Scientist: What is the target?

Colleague: A bacterial acylphosphatase. The binding site spans two of its helices and nearby loops, with arginines alongside a hydrophobic patch. Everything said here about structures and binding is inferred by computation, not seen in an experiment.

Scientist: The target sequence is MKDGNMKIRIRYRFTGYVQGVGFRFRAYHAARLLGLAGWVQNEPDGSVTVEVQGERREIDAMLEMIERGRYIGIDHVDSEKLPVDPDEYSFEIKD

The starting design, an 84-residue minibinder, is MTEEEIKVAKARRQTKLAIGLLDFSVKDLKKNLSKKELKKFEREIEESKKAFKKARDLEAFEELSNKVNDYIEDLFGLNSDLYN

Computed backbone of the complex, before any changes:
């Protein structure tokens, strides 16, 4: 390993007061500030899915920044580690 | 590190992240802001960076972090039609 720091990829599913409260917009800007790649998407059942890849420290910082949203109320988080996508370099809001 | 030192370090990190987020987001959303709004956010970013350099204790970092987060909420609220 070249640098000793490894990219990881995690899929998060957030439930609670997470749609219509600026979640995706905050995630989008936080991820781009932190150099993370992936996407965020509202789900029909009212949850929000985030797939994000990068170093663990920056992923944790992104979550902290999302949690600071005044109107965001996270009740539960499911997580699943995924293979890294070596061709994904940007973070997008999916519709 | 003591518990107090840990709390101060965490608050400092949160404040730095909040200032970075506000600064980055204003630049990204610049075209959606009036000149008056943009000047307001740019002035607050500069004042927040100055206050960050001066802050030394838990209360100072927490107060600054909360103030910056209020500006982030204002910024995103002005642009709510973009993602609602």

Its first and third helices face the site. How does the binder swap L17→A fare? The leucine rests against target M65.

Colleague: Predicted binding is about the same. Alanine hardly reaches M65, but binder L21 picks up target A30 and L33, and binder Q14 hydrogen-bonds to target E64, which may compensate. The starting design remains the parent sequence.

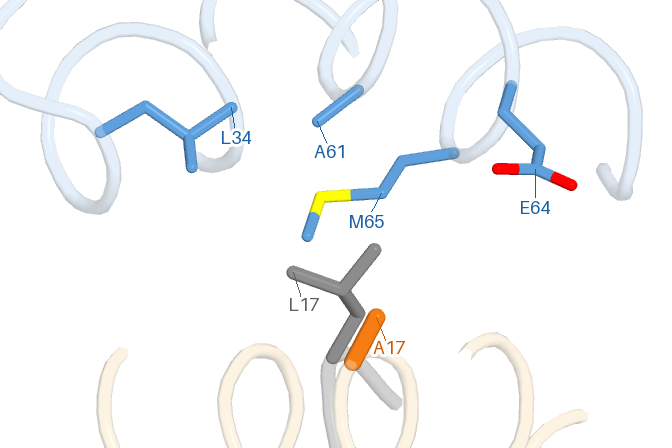
L17→A near target L34, A61, E64 and M65, with the old side chain gray, the new one orange and target residues blue. The close-ups each come from a single predicted structure, whose polar contacts are dashed; the text counts only contacts that most of the models share.

Scientist: And N79→I, in the third helix? The asparagine lies against target F25.

Colleague: No real change in binding is predicted, so it is not kept. Isoleucine also meets F25, while binder Y83 loses a backbone hydrogen bond to target R24. A greasier neighbor for that ring brings no evident net gain.

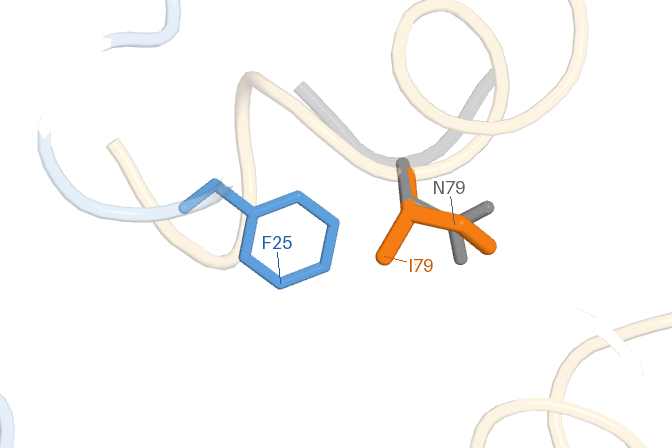
N79→I beside target F25.

Scientist: Binder N69 hydrogen-bonds to target R26 and to the backbone of target R68. What about N69→Q?

Colleague: That swap is predicted to be roughly neutral and is set aside. Glutamine keeps the bond to R26 and still leans on R68, though the backbone bond goes. A slightly longer uncharged amide seems acceptable here.

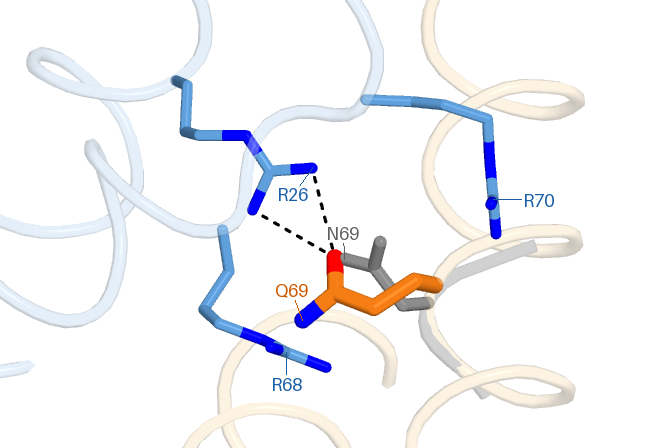
N69→Q with target R26, R68 and R70.

Scientist: Take R13→V/G20→N/N84→H. Binder R13 forms a salt bridge with target E64, G20 grazes target L33, and N84, at the tail, grazes target G20.

Colleague: This mutant is predicted to bind about as well as the parent sequence, which stays. Valine and histidine make no lasting contact, while asparagine settles against L33. A gain could be masking a loss.

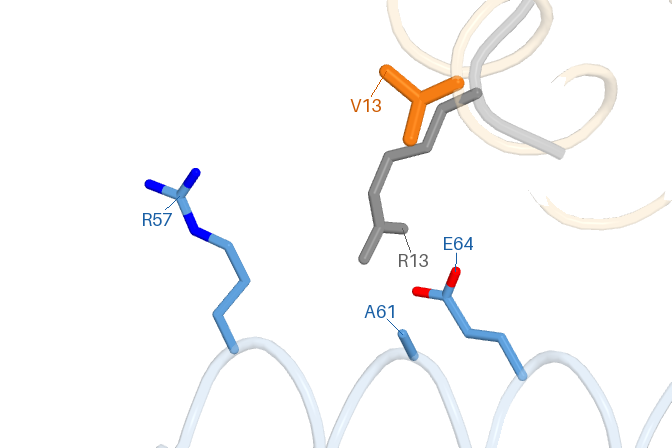
R13→V near target R57, A61 and E64.

Scientist: What about E73→N? This third-helix glutamate forms a salt bridge with target R26, lies along target R70 and hydrogen-bonds to its backbone.

Colleague: It is predicted to impair binding and is dropped. Asparagine retains the R70 contacts, but offers R26 only a neutral hydrogen bond. Between these arginines, the negative charge probably matters.

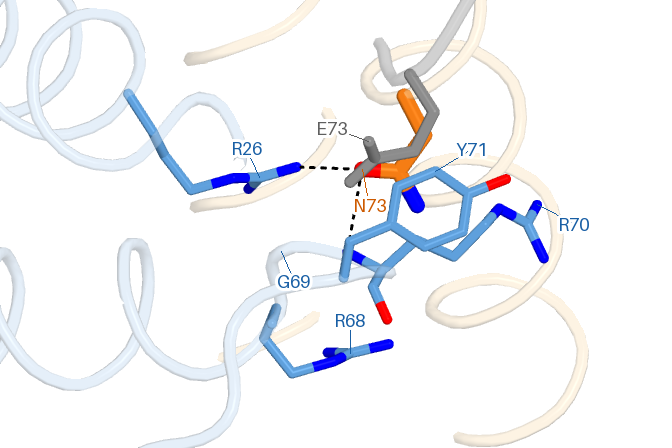
E73→N among target R26, R68, G69 and R70.

Scientist: And R13→V alone, replacing the arginine that pairs with target E64?

Colleague: Binding is expected to stay much as it is, and so does the parent sequence. Valine makes no stable contact, so that salt bridge looks dispensable. Exposed charge pairs often add little, because water already satisfies both partners.

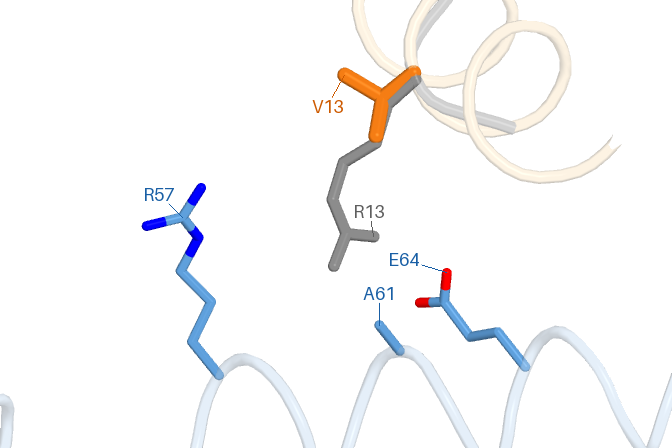
R13→V on its own, near target R57, A61 and E64.

Scientist: Binder L21, in the first helix, sits against target H29 and M65. What does L21→F do?

Colleague: The prediction is that it impairs binding, so leucine stays. The ring additionally reaches target R26, A30 and L33, but binder F24 and S25 lose contact with H29. It may be too bulky, propping its neighbors away from the surface.

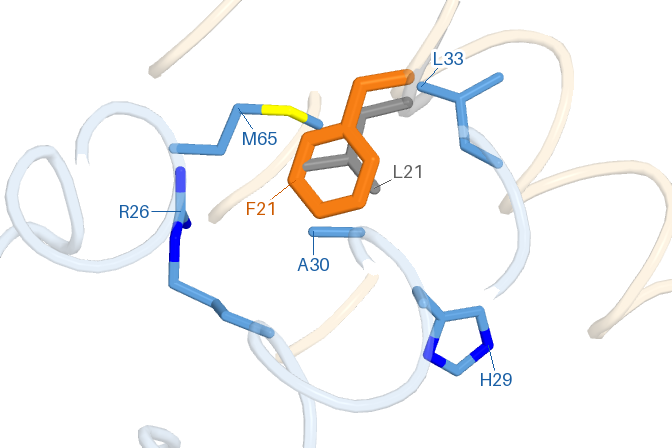
L21→F among target R26, H29, A30, L33 and M65.

Scientist: Next door is G20→H, where the glycine only skims target L33.

Colleague: Predicted binding hardly moves, and the swap is not taken up. Histidine merely skims L33 too, suggesting that this position is on the fringe of the interface.

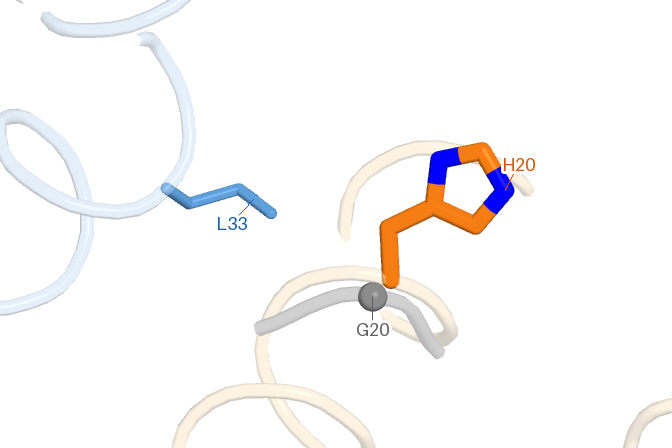
G20→H beside target L33.

Scientist: How about E73→D, at the glutamate that engages target R26 and R70?

Colleague: It is predicted to improve binding, and this mutant becomes the parent sequence. Aspartate keeps the R26 salt bridge and the bond to the R70 backbone. Binder I72 now meets R26, and binder N69 adds a backbone hydrogen bond with it, although binder D70 loses its salt bridge to target R70. The shorter acid may let the helix sit closer to R26. Asparagine is similarly short but uncharged, so length alone seems insufficient.

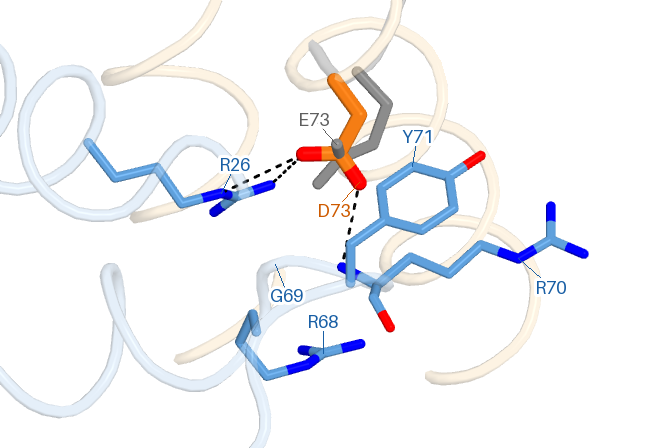
E73→D among target R26, R68, G69 and R70.

Scientist: From there, consider R13→L/F24→A/S65→K. Binder R13 pairs with target E64, F24 covers target H29, R32 and L33, and S65 hydrogen-bonds to target R68.

Colleague: This combination is predicted to impair binding severely and is discarded. The binder shifts position: leucine finds target L34, alanine retains only H29, and lysine just brushes E64. Losing the ring and putting a positive charge near R68 are both plausible causes, but they cannot be separated here.

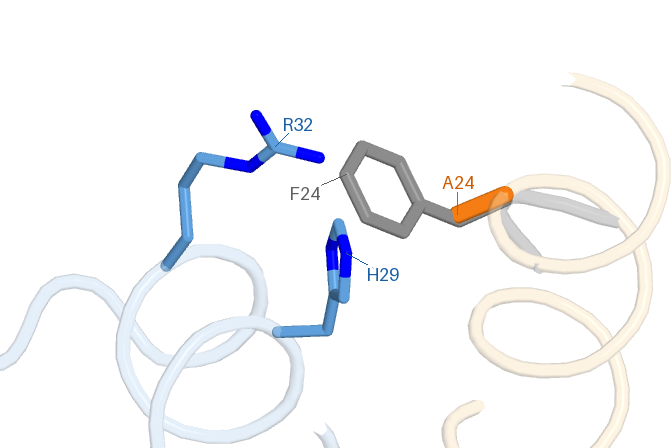
F24→A near target H29 and R32, with the old binder overlaid on the new pose.

Scientist: What of L29→Q/S65→L/I72→D? Binder L29 touches target H29, S65 bonds to target R68, and I72 rests on target R26.

Colleague: Binding is predicted to be greatly impaired, so none is kept. Glutamine touches target F25 and H29, leucine meets R68 without a hydrogen bond, and aspartate forms a salt bridge with R26. Meanwhile binder F76 loses R26 and H29. The added charge pairing may not repay the disturbed fit.

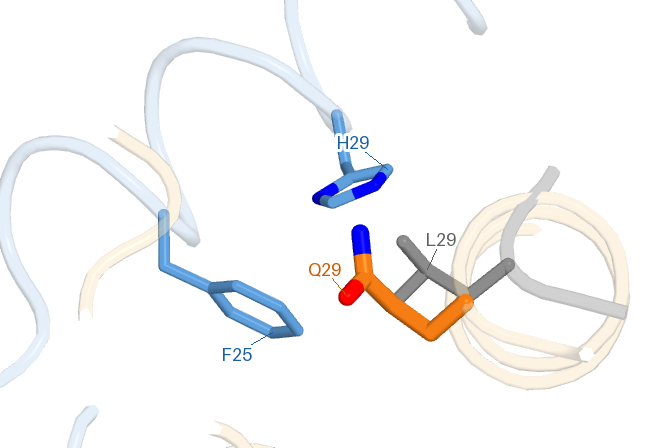
L29→Q beside target F25 and H29.

Scientist: Now D28→N/L29→Q/Y83→E. Binder D28 hydrogen-bonds to target H29 and forms a salt bridge with target R32. L29 also touches H29, while Y83 has no lasting contact in this parent sequence.

Colleague: Together they are predicted to impair binding and are left behind. Both amides stay against H29 and glutamate finds no partner, but the R32 salt bridge disappears. That loss may contribute, though no mutant tests it alone.

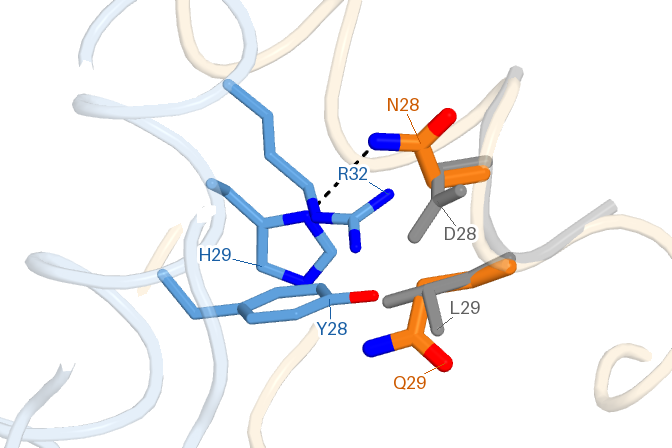
D28→N/L29→Q near target Y28, H29 and R32.

Scientist: And N69→R? The asparagine currently hydrogen-bonds to target R26 and leans on target R68.

Colleague: The swap is predicted to impair binding sharply, so asparagine stays. Arginine loses the bonds to R26 and brings its charge close to target R68 and R70. Since uncharged glutamine is tolerated in the starting design, repulsion is a likely cause.

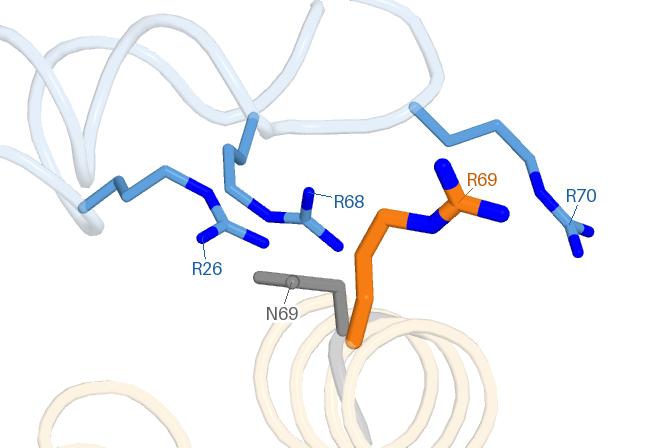
N69→R with target R26, R68 and R70.

Scientist: What happens with S65→Y, at the serine hydrogen-bonded to target R68?

Colleague: It is expected to impair binding heavily and is rejected. Tyrosine still bonds to R68 and also lies against it, but binder N69 loses its contact with R68 and its backbone bond with target R26. Bulk may be displacing that neighbor, which would also fit the mutants carrying lysine or leucine here.

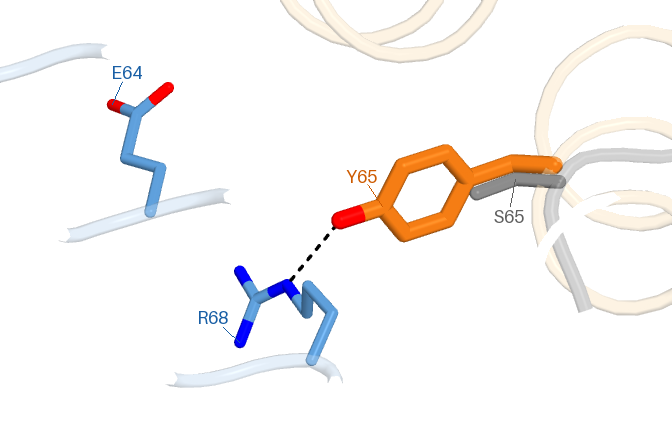
S65→Y near target E64 and R68.

Scientist: Consider D70→G/F76→M/Y83→R. Binder D70 just brushes target R70, F76 lies against target F25, R26 and H29, and Y83 has no regular partner.

Colleague: The set is predicted to impair binding, so the parent sequence holds. Glycine makes no stable contact, methionine meets target V21, G22 and F25, and the arginine's backbone bonds to that of G22. The contacts do not settle the cause, although glycine tends to destabilize helices.

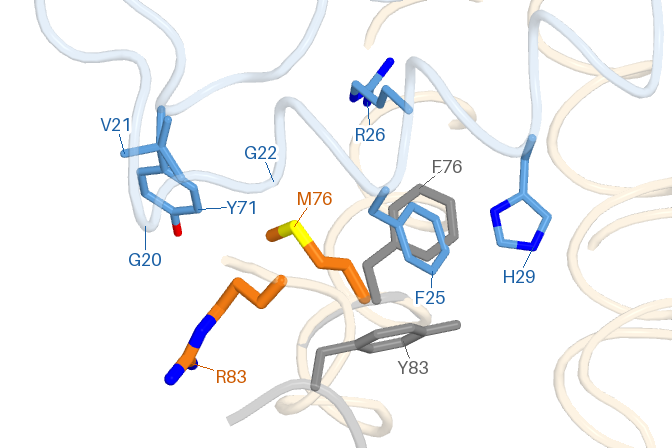
F76→M/Y83→R near target V21, G22, F25, R26 and H29.

Scientist: How does L21→V/F24→Y/Y83→F fare? Binder L21 touches target H29, A30 and M65, F24 covers target H29, R32 and L33, and Y83 still lacks a lasting contact.

Colleague: These swaps are predicted to improve binding, and all three enter the parent sequence. Valine nestles against A30, L33 and M65, tyrosine keeps the old ring's partners, and F83 reaches target F25, H29 and I93. Binder L17 and A18 gain hydrophobic contacts, while the salt bridge from binder D28 to target R32 is lost. A smaller residue at 21 may seat the helix better, and removing the hydroxyl at 83 may ease burial, but no swap can take sole credit.

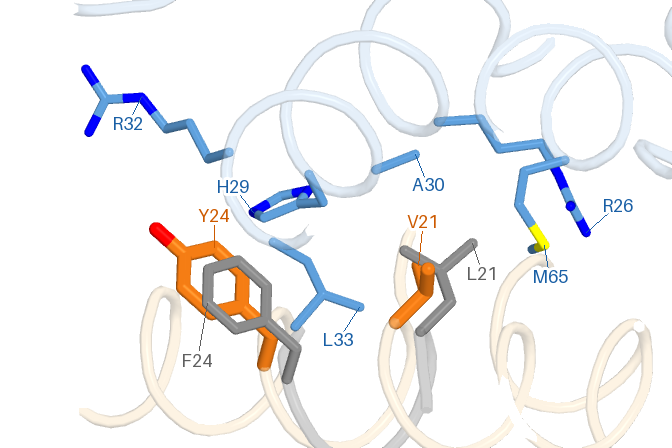
L21→V/F24→Y with target H29, A30, R32, L33 and M65.

Scientist: On that background, what about L17→A/F76→M/F83→H? Binder L17 now touches target L34, A61 and M65. F76 meets target V21, G22 and F25, and F83 meets target F25, H29 and I93.

Colleague: This mutant is predicted to impair binding drastically and is not carried forward. Methionine keeps the same partners, but alanine only skims target L33 and M65, and histidine only target G20. Lost hydrophobic contact is the likely reason. L17→A alone is neutral in the starting design, though the leucine has fewer partners there.

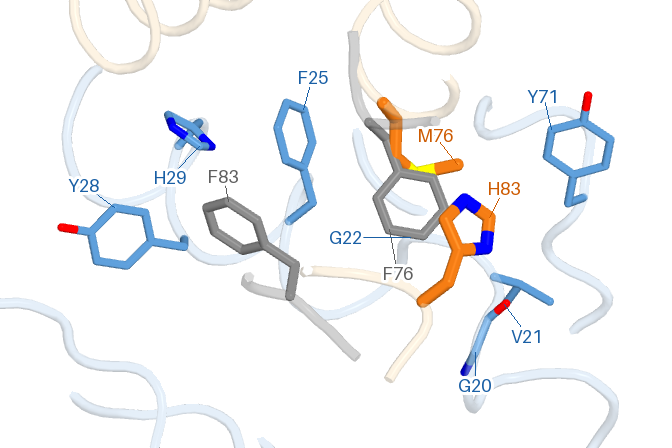
F76→M/F83→H near target G20, V21, G22, F25 and H29.

Scientist: And V21→N/D28→E/F76→L? Binder V21 sits against target A30, L33 and M65, D28 hydrogen-bonds to target H29, and F76 covers target V21, G22 and F25.

Colleague: The prediction is that they impair binding badly, so the parent sequence stands. The binder moves, with asparagine retaining only M65, leucine only F25, and glutamate losing the hydrogen bond. A polar amide probably suits the hydrophobic patch poorly, though any of these swaps could contribute.

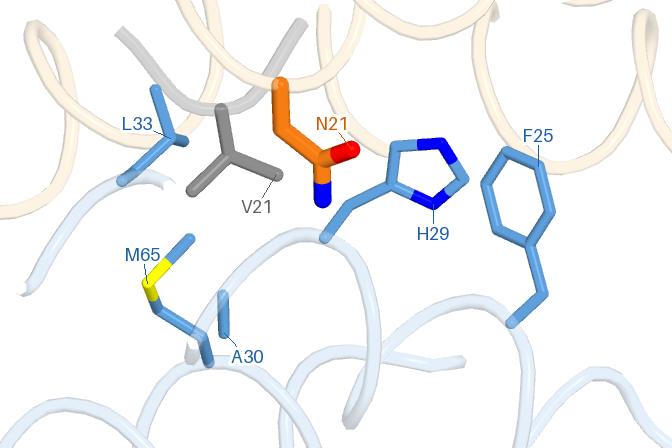
V21→N near target F25, H29, A30, L33 and M65.

Scientist: Which design is best overall?

Colleague: The one carrying L21→V/F24→Y/E73→D/Y83→F. Its interface is modelled with confidence, and the swaps together are predicted to improve binding greatly over the start.

Its sequence is MTEEEIKVAKARRQTKLAIGVLDYSVKDLKKNLSKKELKKFEREIEESKKAFKKARDLEAFEELSNKVNDYIDDLFGLNSDLFN

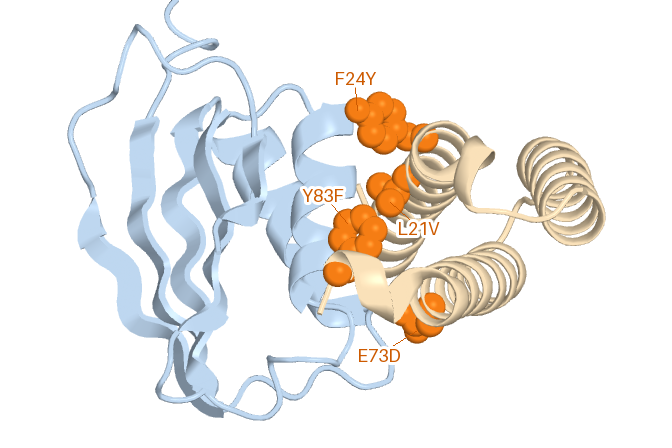
The final complex, with the target pale blue, the binder pale orange and side chains that differ from the start shown as orange spheres.

Scientist: So what does this target want from a binder?

Colleague: Along the binder's first helix, the predictions favor hydrophobic cover for target A30, L33, L34 and M65, with leucine at 17 and a compact nonpolar residue at 21. An aromatic ring at 24 and aspartate at 28 engage target H29. In the third helix, phenylalanines at 76 and 83 meet target F25. Most of these preferences rest on combined swaps, so they are tentative.

Single swaps give clearer evidence around target R26, R68 and R70. There the predictions favor a short acid at binder 73, an uncharged amide at 69 and a small serine at 65. They disfavor positive charge at 69, loss of charge at 73, and large rings at 21 or 65, which add contacts but appear to dislodge their neighbors.